# A helical minibinder against the phosphatase SixA

The starting design is an 80-residue helical minibinder directed at the phosphohistidine phosphatase SixA from the Terrabacteria group. Every complex described here is a computed model, and every binding outcome is a prediction drawn from such models.

Target sequence: MDLYLVRHAIAEPHDVARWPDDFERPLTPAGIERFRAAARGLRRLGVEVDAMLASRYVRAWHTAEILEKEAGWPTPEELPALEPSTPRNECLMALRDRHESTLALVGHQPLLSELASLLLAGDGRLLRLELKKGAAMCLRFESSPQVGTAALRWSVSPKMLSSIER

Starting binder: SDEEAEAERNAQMMLVIMRELPEQKEQLNQAETAEEAAAVFEEIAEKLPGELLEALRRLERRVLEVYEEWAGEDDGDAEN

Three binder helices gather around the target's C-terminal region. Binder Met14, Leu28 and Val63 surround target Met160, while binder Asn29 hydrogen-bonds to the backbone of target Ser155 and Ser157. Binder Glu4 and Glu8 pair with target Arg44, and the binder's acidic tail reaches toward target Arg7 and Arg25.

This design is the first baseline. A candidate's mutations are carried forward only if it improves on the baseline.

## Glutamine in place of Glu4

Introducing glutamine in place of Glu4 keeps predicted affinity about level. This helix 1 position gives up its salt bridge to target Arg44, and the tail loses binder Asp75's bridge to target Lys159. Neither seems essential, the first perhaps because binder Glu8 still pairs with Arg44.

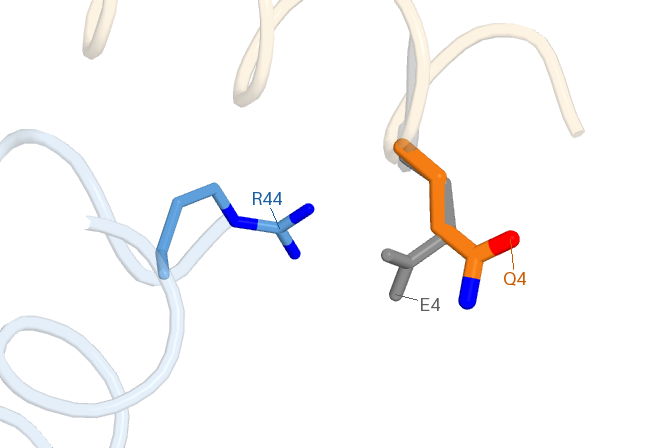
Glutamine in place of Glu4 beside target Arg44, with the old side chain gray, the new one orange and the target blue. Only one of the repeated predictions is pictured each time, with dashes for its possible hydrogen bonds; the text goes by what most predictions agree on, which may be fewer bonds.

## Glutamine, leucine and aspartate in place of Met14, Glu73 and Glu79

Where these mutations are made, predicted affinity falls sharply, and no reliable binding arrangement emerges. Binder Met14 in the baseline rests against target Met160 and Ile164, while in the tail Glu73 meets target Arg34 and Glu79 makes little contact. A polar amide may suit Met14's hydrophobic surroundings poorly, though the three effects cannot be separated.

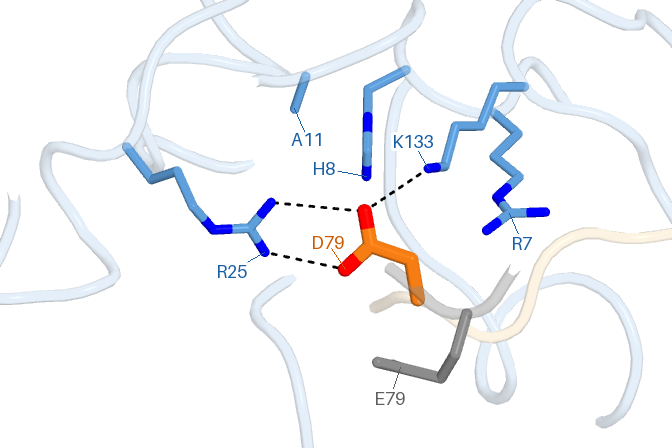
Aspartate in place of Glu79, with target Arg7, His8, Ala11, Arg25 and Lys133.

## Aspartate, glycine and glutamate in place of Ala7, Val66 and Trp70

The short version for this trio: much worse predicted binding, with no dependable placement. Binder Ala7 ordinarily lies against target Arg44 and Arg166, and binder Val66 and Trp70 cover the target helix around Lys159. Glycine and glutamate remove nonpolar surface there, and glycine may also loosen helix 4.

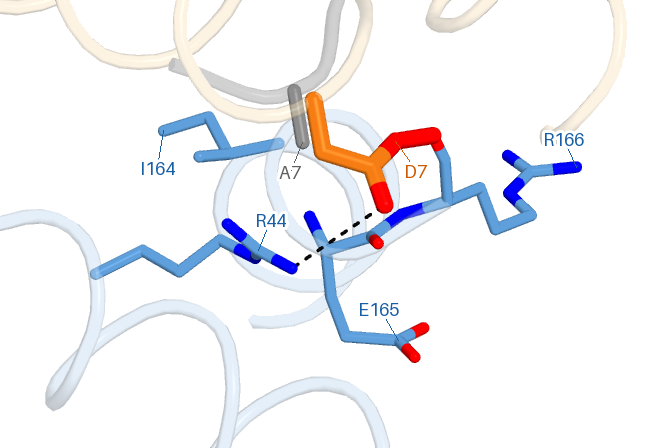
Aspartate in place of Ala7, with target Arg44, Ile164, Glu165 and Arg166.

## Glutamate in place of Ala78

Introducing glutamate in place of Ala78 leaves modeled affinity about the same. This tail residue loses its backbone hydrogen bond to target Arg7 and only grazes it. The added charge finds no salt bridge, and the baseline stands.

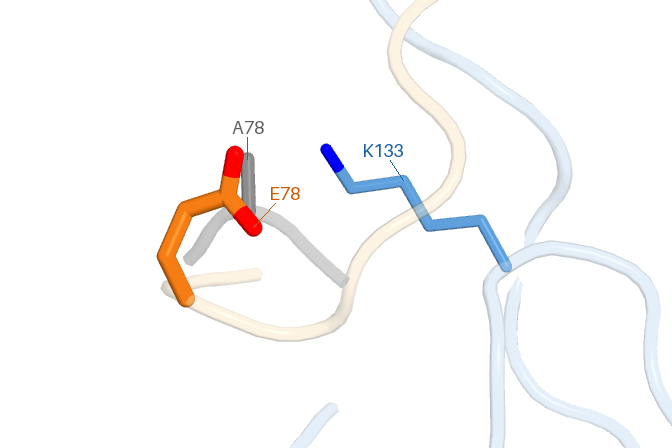
Glutamate in place of Ala78, near target Lys133.

## Isoleucine in place of Arg62

Where isoleucine stands in place of Arg62, computed affinity drops steeply. The arginine, on helix 4, leans on target Ser163 and hydrogen-bonds to the backbone of target Arg166, despite their like charges. Isoleucine touches both residues but its side chain cannot donate that bond. This loss plausibly explains the result, which a new salt bridge from binder Glu69 to Arg166 does not rescue.

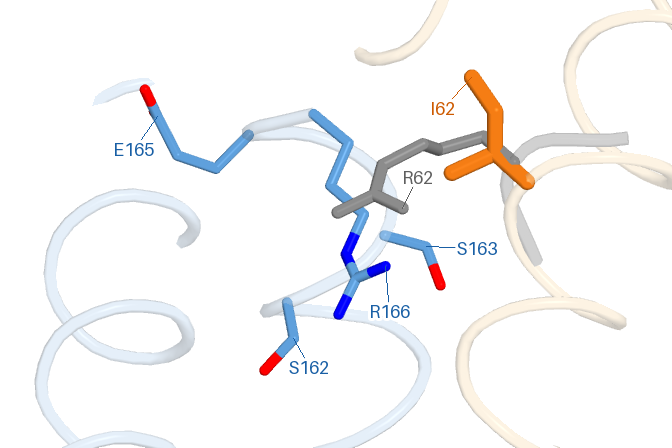
Isoleucine in place of Arg62, with target Ser162, Ser163, Glu165 and Arg166.

## Leucine, alanine and valine in place of Ala31, Leu59 and Ala78

In brief, these mutations are predicted to give far weaker binding, and the modeled complex is uncertain. In the baseline, binder Ala31 and Leu59 only brush the target, and Ala78 bonds through its backbone to target Arg7. Such sparse contacts do not explain the loss, although shortening Leu59 might disturb the binder's own core.

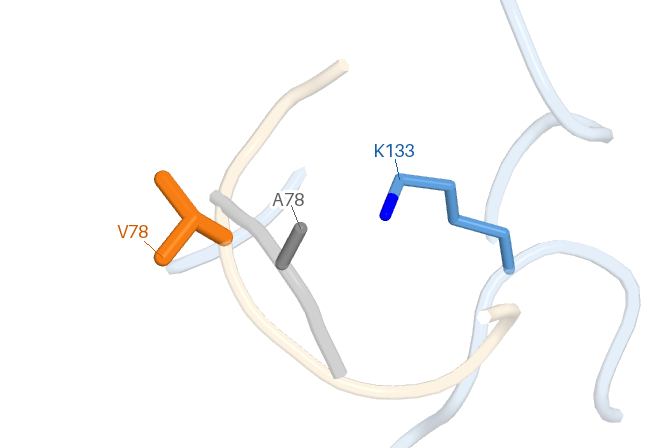
Valine in place of Ala78, near target Lys133.

## Phenylalanine, aspartate and leucine in place of Leu15, Met18 and Asn29

Introducing this set greatly lowers predicted affinity and leaves the binder's position unresolved. Binder Leu15 and Met18 normally meet target Leu45 and Trp154, respectively. Aspartate would bring charge against the tryptophan, and leucine cannot reproduce Asn29's side-chain hydrogen bonds. Either change, or phenylalanine's bulk, could be responsible.

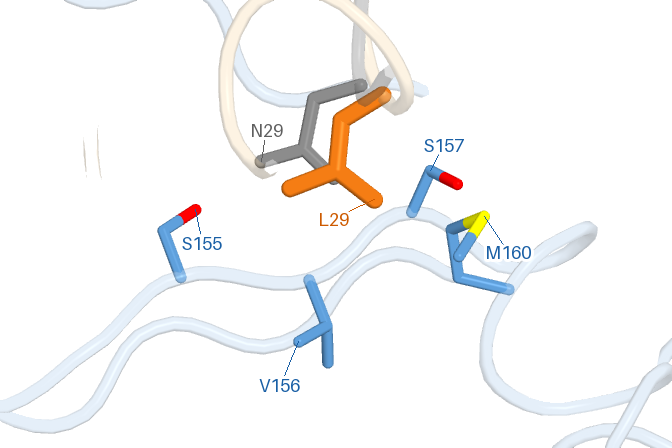
Leucine in place of Asn29, overlaid on the baseline's pose beside target Ser155, Val156, Ser157 and Met160.

## Glutamine, glutamate and tyrosine in place of Ala7, Asp75 and Glu79

Where these three are made together, expected affinity falls a long way. In the binder's tail, Glu75 keeps the salt bridge to target Lys159, and Tyr79 gains a backbone bond to target Arg7. Binder Gln7 stays against target Arg44 but trades Arg166 for Glu165, and binder Glu4 loses its salt bridge. Crowding at position 7 is possible, but the contacts identify no clear cause.

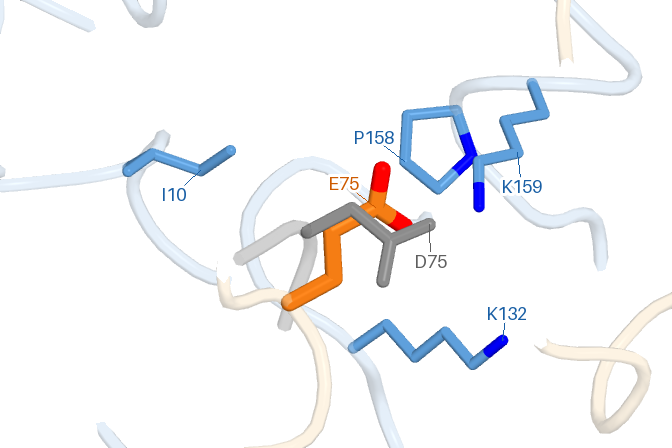
Glutamate in place of Asp75, with target Ile10, Lys132, Pro158 and Lys159.

## Isoleucines in place of Leu28 and Val66, serine in place of Asp77

The short version for this candidate: likely no change in predicted binding. Binder Ile28 still meets target Met160, and Ile66 still covers target Lys159, Ser162 and Ser163, suggesting that similar aliphatic groups serve equally well. The tail gains a backbone bond from Ser77 to target Arg7 but loses Asp75's salt bridge.

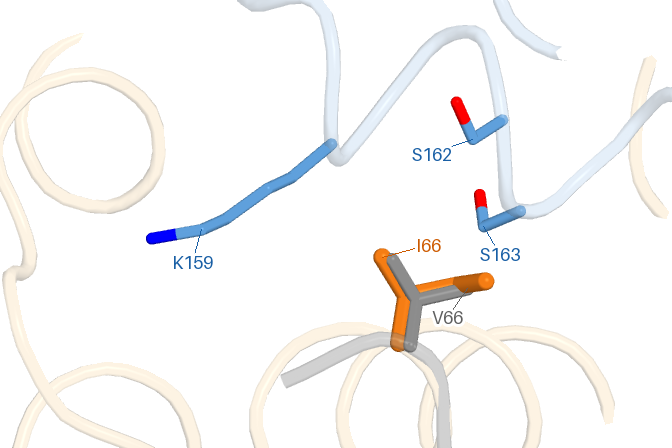
Isoleucine in place of Val66, with target Lys159, Ser162 and Ser163.

## Tyrosine, serine and tryptophan in place of Glu3, Glu73 and Asn80

Introducing these mutations lowers predicted affinity. Each finds a partner on the target: Tyr3 lies against Arg166, Ser73 hydrogen-bonds to Arg34, and Trp80 meets His14 and Pro110. However, helix 1 loses the contacts from Glu4 to target Arg44, Ala7 to Arg166 and Ala11 to Ile164. The gains may come at the cost of seating that helix.

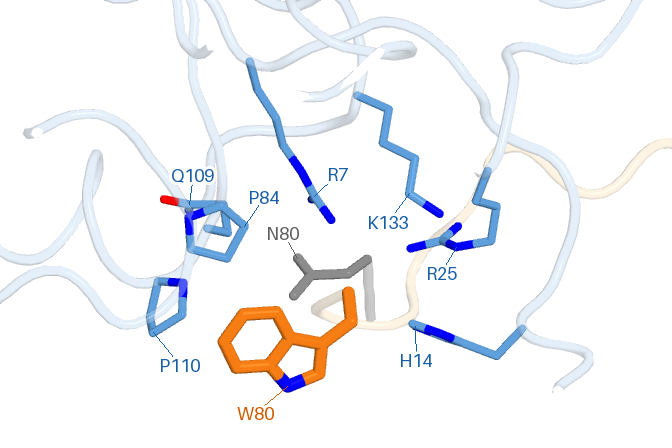
Tryptophan in place of Asn80, with target residues including His14, Arg25, Gln109 and Pro110.

## Phenylalanine, aspartate and proline in place of Leu59, Glu79 and Asn80

Where these mutations are made, predicted affinity climbs, and the candidate becomes the baseline. Binder Phe59, on helix 4, reaches target Met160, whereas leucine only skims Ser163 and Ile164. Binder Asp79 replaces glutamate's glancing contacts with salt bridges to target Arg25 and Lys133 and hydrogen bonds to Arg7 and His14. Binder Pro80 exchanges asparagine's bonds to target Arg25 and Gln109 for backbone bonds to target His8 and Arg59. Both hydrophobic burial and charge pairing may contribute.

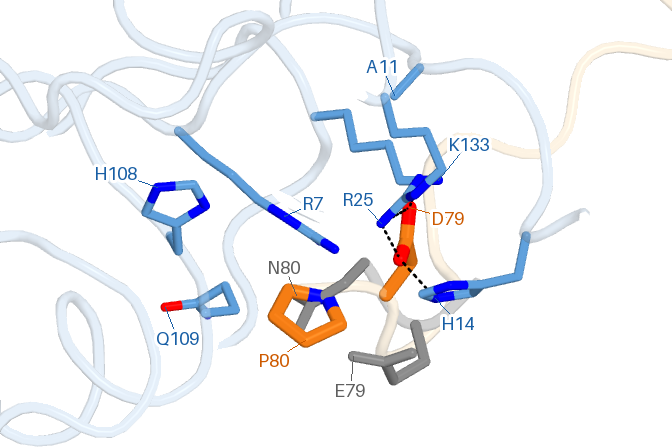
Proline in place of Asn80 and aspartate in place of Glu79, with target residues including Arg7, His14, Arg25 and Lys133.

## Aspartate in place of Phe59

In short, aspartate in place of Phe59 means far worse predicted binding, and no trustworthy complex is found. The ring against target Met160 gives way to a carboxylate, which is probably costly to bury among nonpolar groups. Phe59 stays.

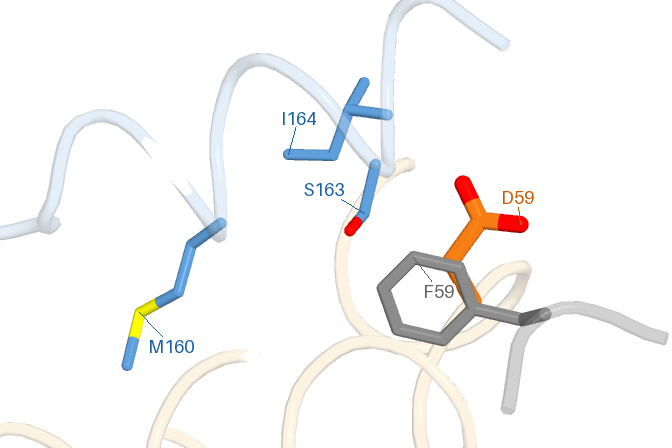
Aspartate in place of Phe59, with target Met160, Ser163 and Ile164.

## Phenylalanine in place of Lys25

Introducing phenylalanine in place of binder Lys25 raises predicted affinity, and the mutation joins the baseline. The lysine, on helix 2, hydrogen-bonds to the backbone of target Ser155. The ring instead settles against target Val156 and Met160. Covering this nonpolar surface appears to be worth more than the lost bond.

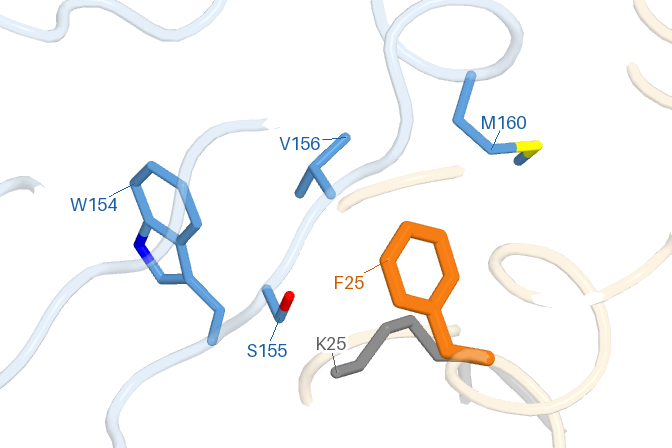
Phenylalanine in place of Lys25, with target Trp154, Ser155, Val156 and Met160.

## Tyrosine in place of Asp75

Where tyrosine stands in place of Asp75, modeled affinity is roughly preserved. Either tail residue rests on target Ile10, but tyrosine loses a backbone-to-backbone bond with target Lys133. A salt bridge from binder Glu32 to target Lys132 may compensate. The baseline keeps aspartate.

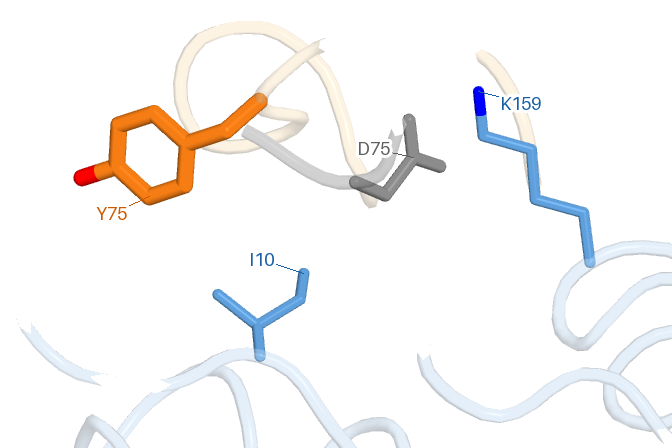
Tyrosine in place of Asp75, with target Ile10 and Lys159.

## Lysine in place of Gln30

The short version for lysine in place of Gln30: little or no expected change in binding. From this helix 2 position, both side chains scarcely reach target Glu130 and Lys132, so the new charge apparently has little to act on. Glutamine is retained.

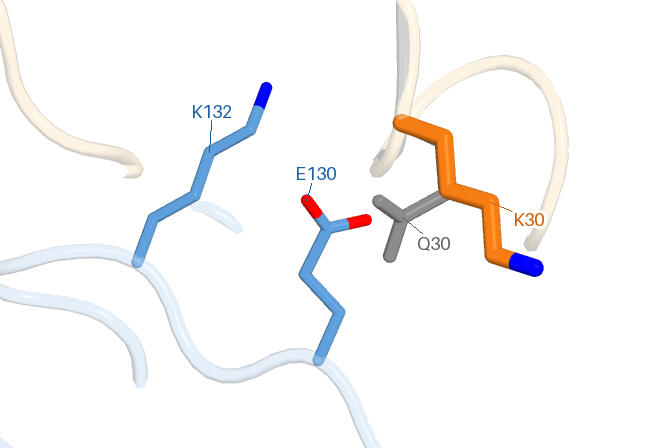
Lysine in place of Gln30, with target Glu130 and Lys132.

## The resulting design

The best design carries Phe25, Phe59, Asp79 and Pro80. It is predicted to bind better than the starting design, and its interface is modeled with confidence.

Final binder: SDEEAEAERNAQMMLVIMRELPEQFEQLNQAETAEEAAAVFEEIAEKLPGELLEALRRFERRVLEVYEEWAGEDDGDADP

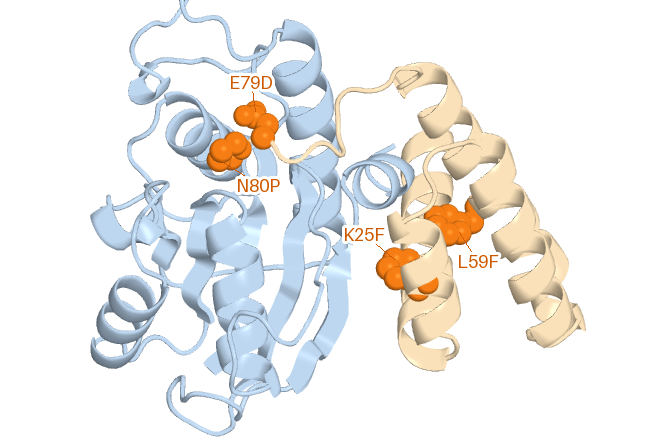
The final complex, with the target pale blue, the binder pale orange and the side chains of binder Phe25, Phe59, Asp79 and Pro80 as orange spheres.

## What SixA wants from a binder

The predictions favor a hydrophobic enclosure around target Met160, with aromatic rings at binder positions 25 and 59 alongside Met14, Leu28 and Val63. Valine or isoleucine at 66 and tryptophan at 70 extend the cover along the target helix.

Around this patch, they favor side chains that donate hydrogen bonds to the target backbone: Arg62 and, on less direct evidence, Asn29. In the tail, Asp79 suits target Arg25 and Lys133, although its predicted benefit is seen only together with Phe59 and Pro80. Binder positions 4, 30, 75 and 78 tolerate the single mutations tried.

The clearest things to avoid are a carboxylate at binder position 59 and trading Arg62 for an aliphatic residue. The combined mutations also caution, less firmly, against polar residues at 14 and 18, larger ones at 7, and stripping nonpolar bulk from 66 and 70.